Biochemist: What are we starting from?

The target is a phasin domain-containing protein from Rhodobacterales: MTKQTQNFDTILRDAMNAFPVNTEAFEDTFKRNAELTEKLSDIVTDAAGRSTELSTDFTRKTLERMGDLTKSKSEPADYAQGVADFSSAQAQAAFDMMNSFAEIAKETQKATVDAMMDAGRAHGTQAAQTAKKTTQRATKTANDAAKATASAA

The starting binder is: SPPPSPGERARERQRRALREFGRTLPEARRLVDRLLREGSPLSRLVAAAVVTHAREETAFVASLPA

In silico complex, binder last:
């Protein structure tokens, strides 16, 4: 994140040097691009927090279900039923979590597009490039996590 | 004091979420300790599953952007 922000600033300074523009125009452009980058960083951070909350909820419920598997039962067949019930509940929880990750990804993509639209088309190909890359990373992380969680279930 | 900005809310949310996730690790450790103290073959198998699950979820959370 920090390296990408510094690269972005360097690109803006190089663009200024290419134009015989006054410093005020440069300052306005720099402020707008910095605001878009900050908004995109906030969008990704929110998605990460929501994803962490889902992982916490899934972990706690899974721990509870695992703890329940070893509780004393009257018949040996009740242990087999317990494993079947655990497997069913775990599969449903994994499915529900995958759906929740998909919603986070969809909402993150929408928020990213909205931020790009608000920044205006005249304000730079590089801002749009950064937003696309950031969105793709957030989506990939959510999808990889869902795939890994489904494999463990 | 002024209300937090959207960015401040997002950072606070992530900080809180990481704290709550971190609390699941002592919970998992206590469950493993209990299961190993019980000592049955089933309890030992479940304890191994708990360790595996905790490791996998920690790796996922660690992979998320800061």
């Amino acid at each position: 994140m920090t390296k990408q922000t510094q690269n972005f600033d360097t690109i803006l300074r190089d663009a200024m040097n290419a134009f015989p523009v006054n410093t005020e125009a440069f300052e306005d452009t720099f402020k707008r691009n910095a605001e878009l980058t900050e908004k995109l960083s906030d969008i990704v951070t929110d998605a990460a927090g929501r994803s962490t909350e889902l992982s916490t909820d899934f972990t706690r419920k899974t721990l509870e279900r695992m703890g329940d598997l070893t509780k004393s039962k009257s018949e040996p067949a009740d242990y087999a039923q317990g494993v079947a019930d655990f497997s069913s509940a775990q599969a449903q929880a994994a499915f529900d979590m995958m759906n929740s990750f998909a919603e986070i990804a969809k909402e993150t993509q929408k928020a990213t597009v909205d931020a790009m639209m608000d920044a205006g088309r005249a304000h730079g190909t590089q801002a749009a490039q950064t937003a696309k890359k950031t969105t793709q990373r957030a989506t990939k992380t959510a999808n990889d996590a869902a795939k890994a969680t489904a494999s463990a279930a | 004091s002024p209300p937090p900005s959207p960015g401040e809310r997002a950072r606070e949310r992530q900080r809180r979420a990481l704290r709550e996730f971190g609390r699941t690790l002592p919970e998992a450790r206590r469950l493993v300790d209990r299961l190993l103290r019980e000592g049955s073959p089933l309890s030992r198998l479940v304890a191994a599953a708990v360790v595996t699950h905790a490791r996998e979820e920690t790796a996922f959370v660690a992979s998320l952007p800061a």

Structural biologist: The binder lays two helices along a helical stretch of the target. Its first helix makes salt bridges to target D42, D46, E53 and R60, while its second covers a less polar strip including F58, L63, M66 and Y79. All structures and outcomes here come from computation rather than experiment. Each step mutates the template, meaning the best design so far.

Biochemist: Binder E57, in the second helix, hydrogen-bonds to target S55. Is E57Q predicted to weaken or strengthen the association?

Structural biologist: Strengthen it, so Q57 enters the template. It keeps the hydrogen bond and also rests against target F58. A neutral amide probably tolerates that aromatic neighbor better than a charge does.

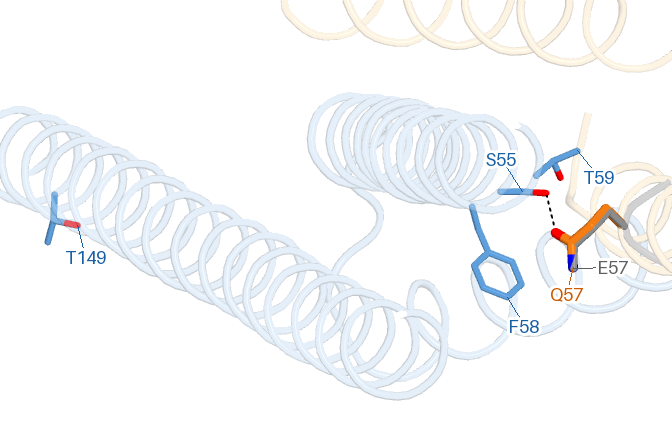
E57Q near target S55, F58 and T59, with the old side chain gray, the new one orange and target residues blue. The close-ups each come from a single predicted structure, whose polar contacts are dashed; a bond that most other predictions lack is treated as absent in the text.

Biochemist: E20 pairs with target R60, and L64, in the binder's tail, sits against target A48, S51 and T52. Does E20Y+L64M raise, lower or preserve predicted binding?

Structural biologist: Lowers it sharply, and no reliable pose emerges. Losing the salt bridge could be responsible, as could the more flexible methionine.

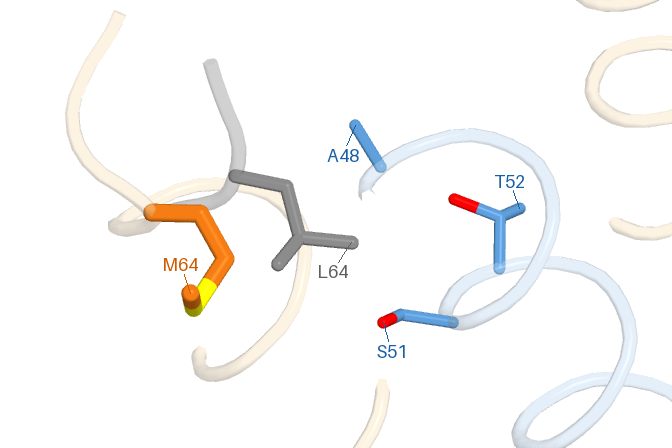
L64M with target A48, S51 and T52.

Biochemist: R34, in the first helix, only grazes target G67 and T70. Is the expected effect of R34H on affinity positive, negative or null?

Structural biologist: Negative. Histidine makes no lasting contact, perhaps because it lacks arginine's reach.

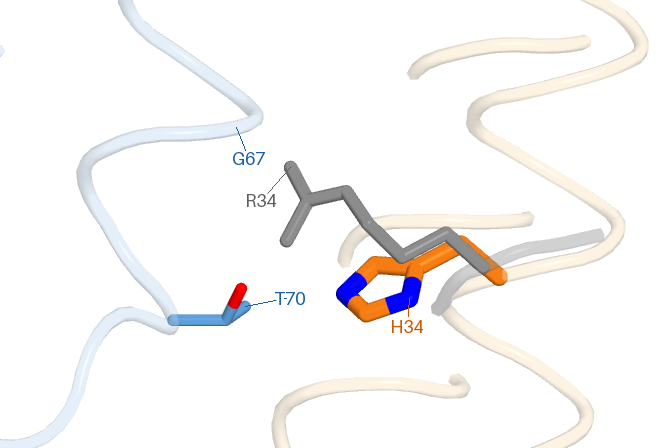
R34H with target G67 and T70.

Biochemist: A28, in the first helix, touches target L63, and V61, in the second, touches target T52. Does the model make A28L+V61H tighter, looser or the same?

Structural biologist: Much looser, with no dependable placement. Both side chains grow, so crowding is plausible, but neither can be singled out.

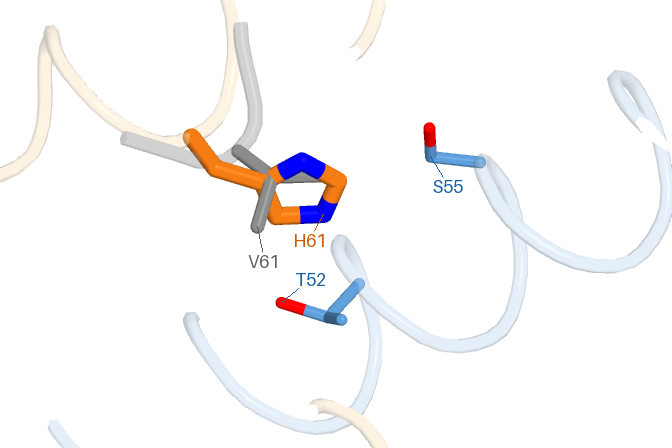
V61H with target T52 and S55.

Biochemist: Q57 contacts target S55 and F58. Should we expect Q57N to weaken or strengthen the association?

Structural biologist: Weaken it. Asparagine hydrogen-bonds to target T59 instead, apparently too short to keep glutamine's partners. Binder G7 and Q14 gain contacts elsewhere, without making up the difference.

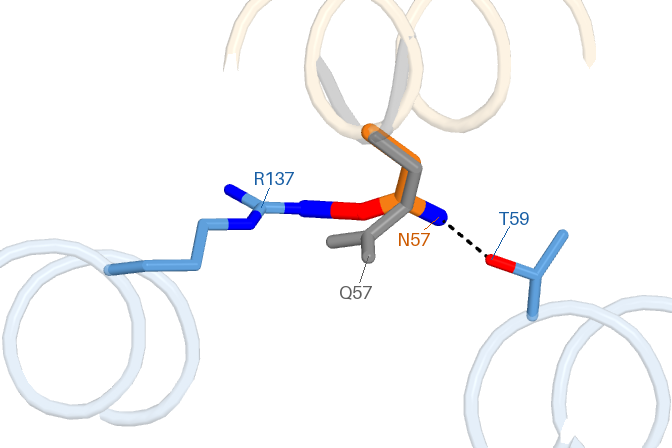
Q57N with target T59 and R137.

Biochemist: A66, the binder's end residue, brushes target T45. Does A66V raise, lower or preserve computed binding?

Structural biologist: Roughly preserves it, and the template keeps alanine. The pose shifts and V66 hydrogen-bonds to target T45 through its backbone, which suggests the side chain matters little.

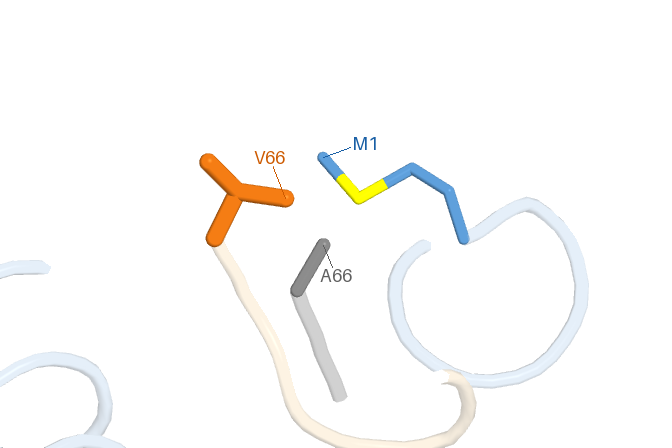
A66V with target M1.

Biochemist: V46, in the second helix, lies against target M66 and T70. Is the predicted effect of V46I positive, negative or null?

Structural biologist: Negative, although isoleucine keeps both neighbors and reaches target L69. The contacts don't explain the loss, though space may be tight.

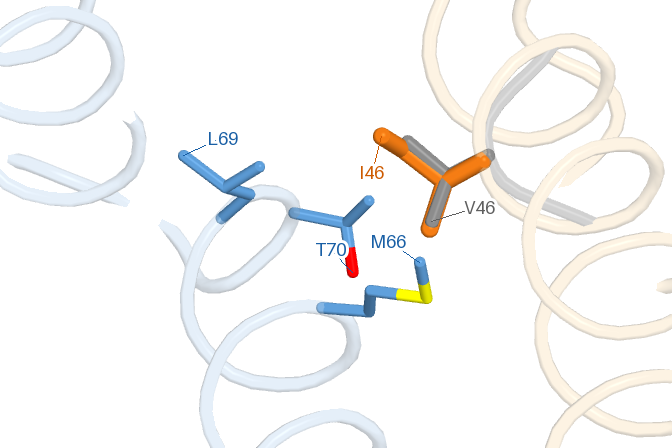
V46I with target M66, L69 and T70.

Biochemist: One turn away, binder L42 touches target T70 and Y79. With V46 against target M66 and T70, what is the predicted verdict on L42F+V46T: tighter, looser or the same?

Structural biologist: Tighter, and both join the template. F42 extends to target L69 and V83, while T46, close to valine in size, keeps the same neighbors. Binder R15 and R19 also engage target E27, and binder F21 meets target F26. The ring plausibly fills a hydrophobic patch, but this step cannot divide the credit.

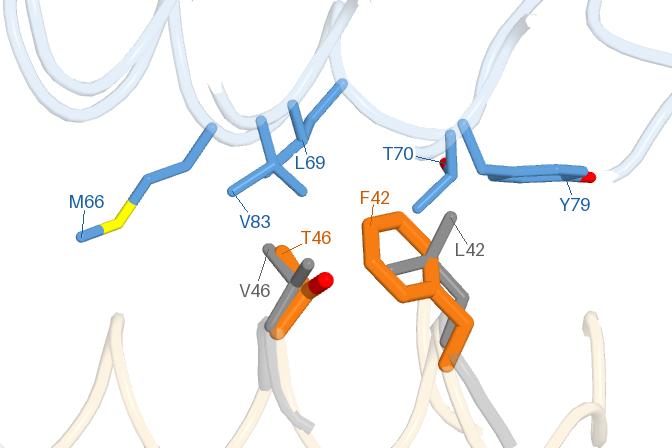
L42F+V46T with target M66, L69, T70, Y79 and V83.

Biochemist: In the first helix, R15 leans on target E27, and E20 pairs with target R60. Is R15D+E20L modelled to weaken or strengthen the association?

Structural biologist: Weaken it greatly, leaving the pose uncertain. One mutation puts an acid beside an acid and the other removes a salt bridge. Either could hurt.

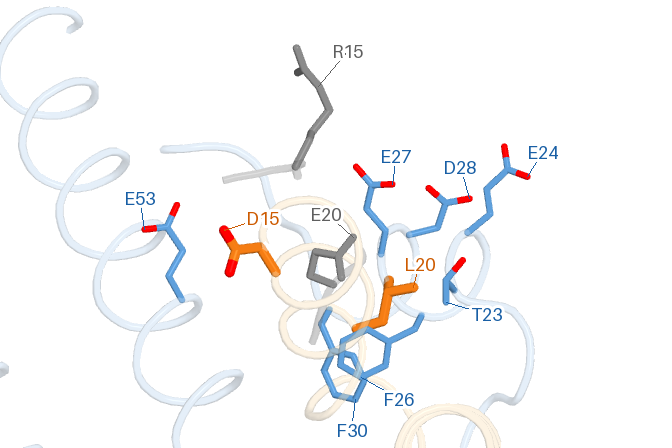
R15D+E20L with target residues including F26, E27 and E53.

Biochemist: F42 nestles among target L69, T70, Y79 and V83. Does F42M raise, lower or preserve expected binding?

Structural biologist: Lowers it. Methionine retains only target Y79, so a flexible chain seems a poor substitute for the broad ring.

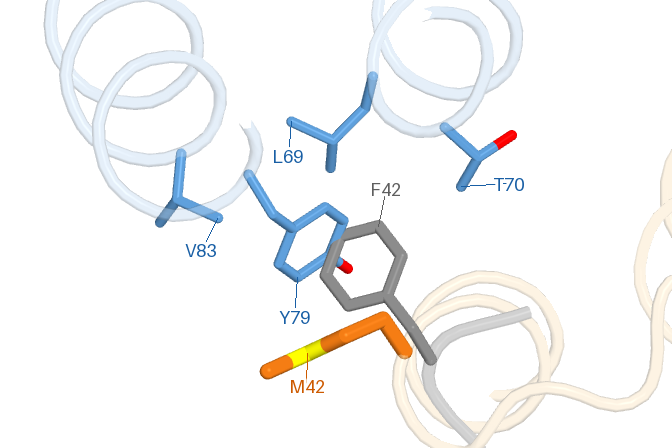
F42M with target L69, T70, Y79 and V83.

Biochemist: L31, in the first helix, covers target L63 and G67, and F42 occupies its patch. Is the computed effect of L31Y+F42E positive, negative or null?

Structural biologist: Strongly negative, with no trustworthy pose. A charge in that greasy patch is probably costly, though tyrosine might also crowd its site.

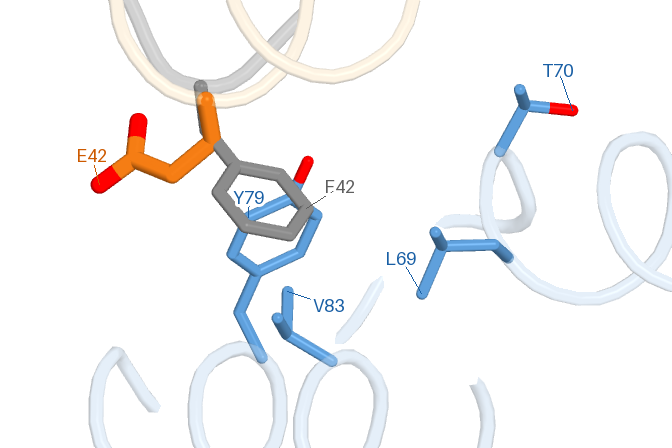
F42E with target L69, T70, Y79 and V83.

Biochemist: Near F42 and its patch, binder R44 touches target T5 and F8 and forms a salt bridge with target D9. Is F42L+R44L predicted to be tighter, looser or the same?

Structural biologist: Far looser, and the binder finds no convincing position. Earlier templates docked with L42, which casts suspicion on the lost arginine, but that mutation isn't tested alone.

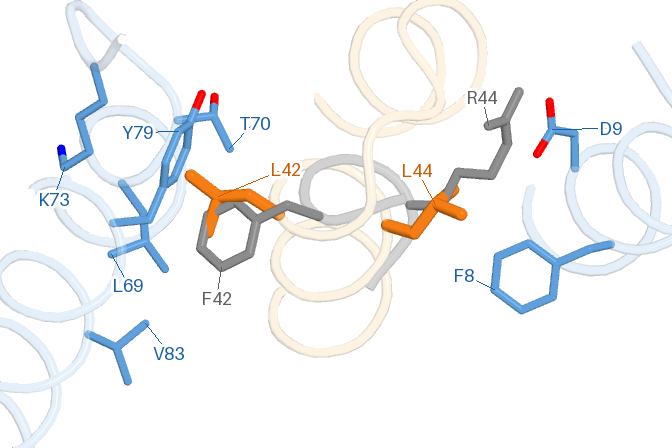
F42L+R44L with target residues including F8, D9, L69 and Y79.

Biochemist: R23, in the first helix, contacts target T23, while F42 meets target L69, T70, Y79 and V83. Is R23L+F42W expected to weaken or strengthen the association?

Structural biologist: Weaken it severely, with no reliable pose. Tryptophan may be too large for the patch, but the leucine could contribute too.

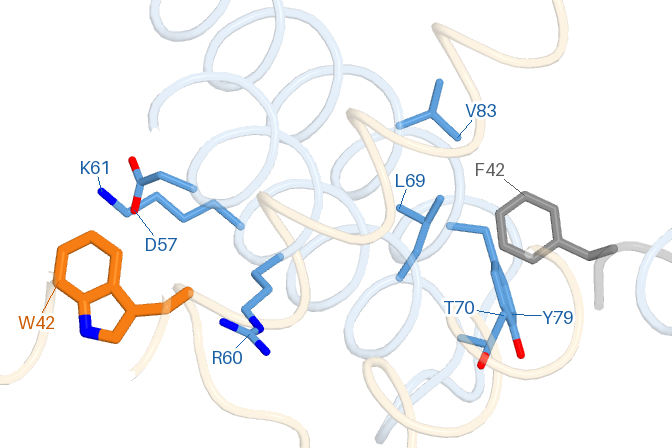
F42W with target L69, T70, Y79 and V83.

Biochemist: Given those same contacts for F42, does F42I raise, lower or preserve modelled binding?

Structural biologist: Lowers it. Like methionine, isoleucine holds only target Y79. Binder Q14 gains contacts, but binder E38 loses its hydrogen bond to target T70, and binder A62 leaves target F30. Hydrophobicity alone seems insufficient at position 42.

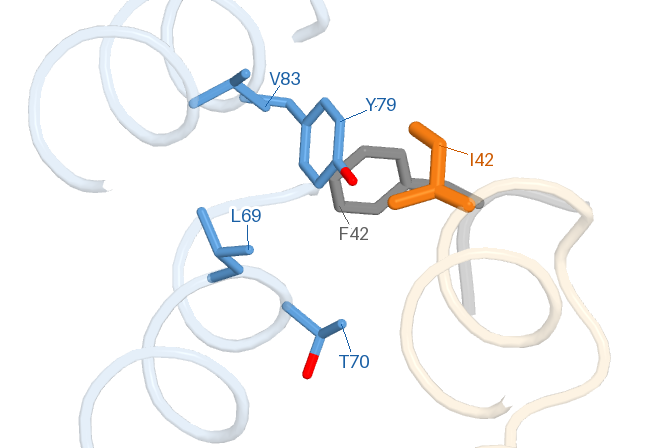
F42I with target L69, T70, Y79 and V83.

Biochemist: R23 touches target T23, and H53, in the second helix, lies on target F58, T59 and T62. Is the predicted effect of R23G+H53F positive, negative or null?

Structural biologist: Positive, so the template takes both. F53 keeps histidine's neighbors and adds target M66 and A152, while G23 only skims target R60. Binder V32 and V51 leave target M16, and binder A49 leaves target M66. A less polar ring plausibly suits this surface, though glycine's share is unknown.

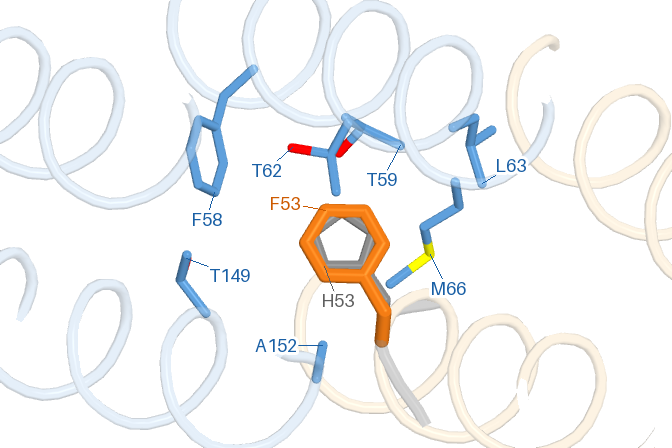
H53F with target F58, T59, T62, M66 and A152.

Biochemist: L35, in the first helix, rests on target T70, and Q57 now rests on target F58. Does the prediction make L35H+Q57N tighter, looser or the same?

Structural biologist: Much looser, without a credible pose. Q57N was already unfavorable alone, and a polar histidine replacing leucine may add to the cost.

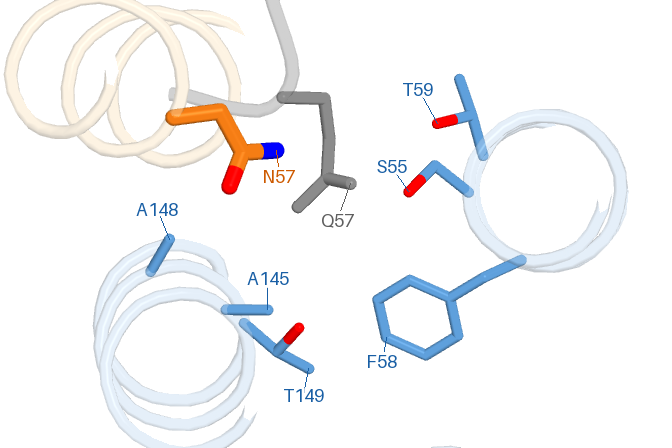
Q57N with target S55, F58 and T59.

Biochemist: Which design comes out best overall?

Structural biologist: The one carrying R23G+L42F+V46T+H53F+E57Q. It is predicted to bind far better than the start, with a confidently modelled interface: SPPPSPGERARERQRRALREFGGTLPEARRLVDRLLREGSPFSRLTAAAVVTFAREQTAFVASLPA

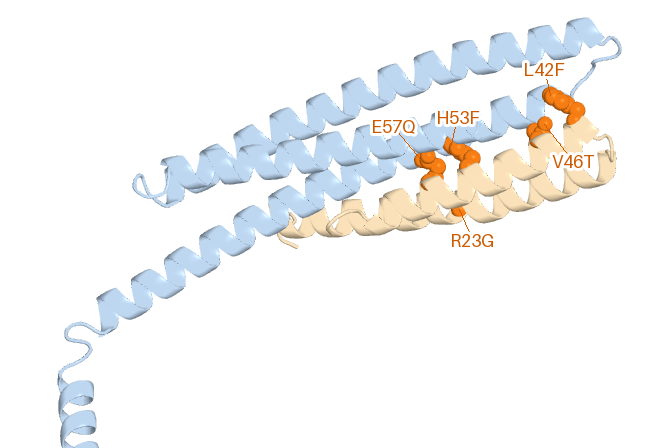
The whole final complex, with the target pale blue, the binder pale orange and side chains that differ from the start as orange spheres.

Biochemist: So what does this target want from a binder?

Structural biologist: The predictions favor aromatic packing from the second helix and complementary charges from the first. Phenylalanine at binder position 42 spans target L69, T70, Y79 and V83, and outperforms methionine and isoleucine. Another at 53 spans target F58 through M66, although it arrived with a second mutation. Position 57 favors glutamine, neutral and long enough to reach target F58. Position 46, against target M66, appears to suit something compact, like valine or threonine.

On the first helix, binder R11 pairs with target D42, binder R13 with target D46 and E53, and binder E20 and E27 with target R60. Binder A28 and L31 cover target L63, and binder R34 reaches the backbone of target G67.

The predictions argue against isoleucine at 46, asparagine at 57 and histidine at 34. Paired mutations also suggest, less firmly, avoiding charge or extra bulk at 42, larger residues at 28, 31 and 61, and removal of the salt bridges made by binder E20 and R44.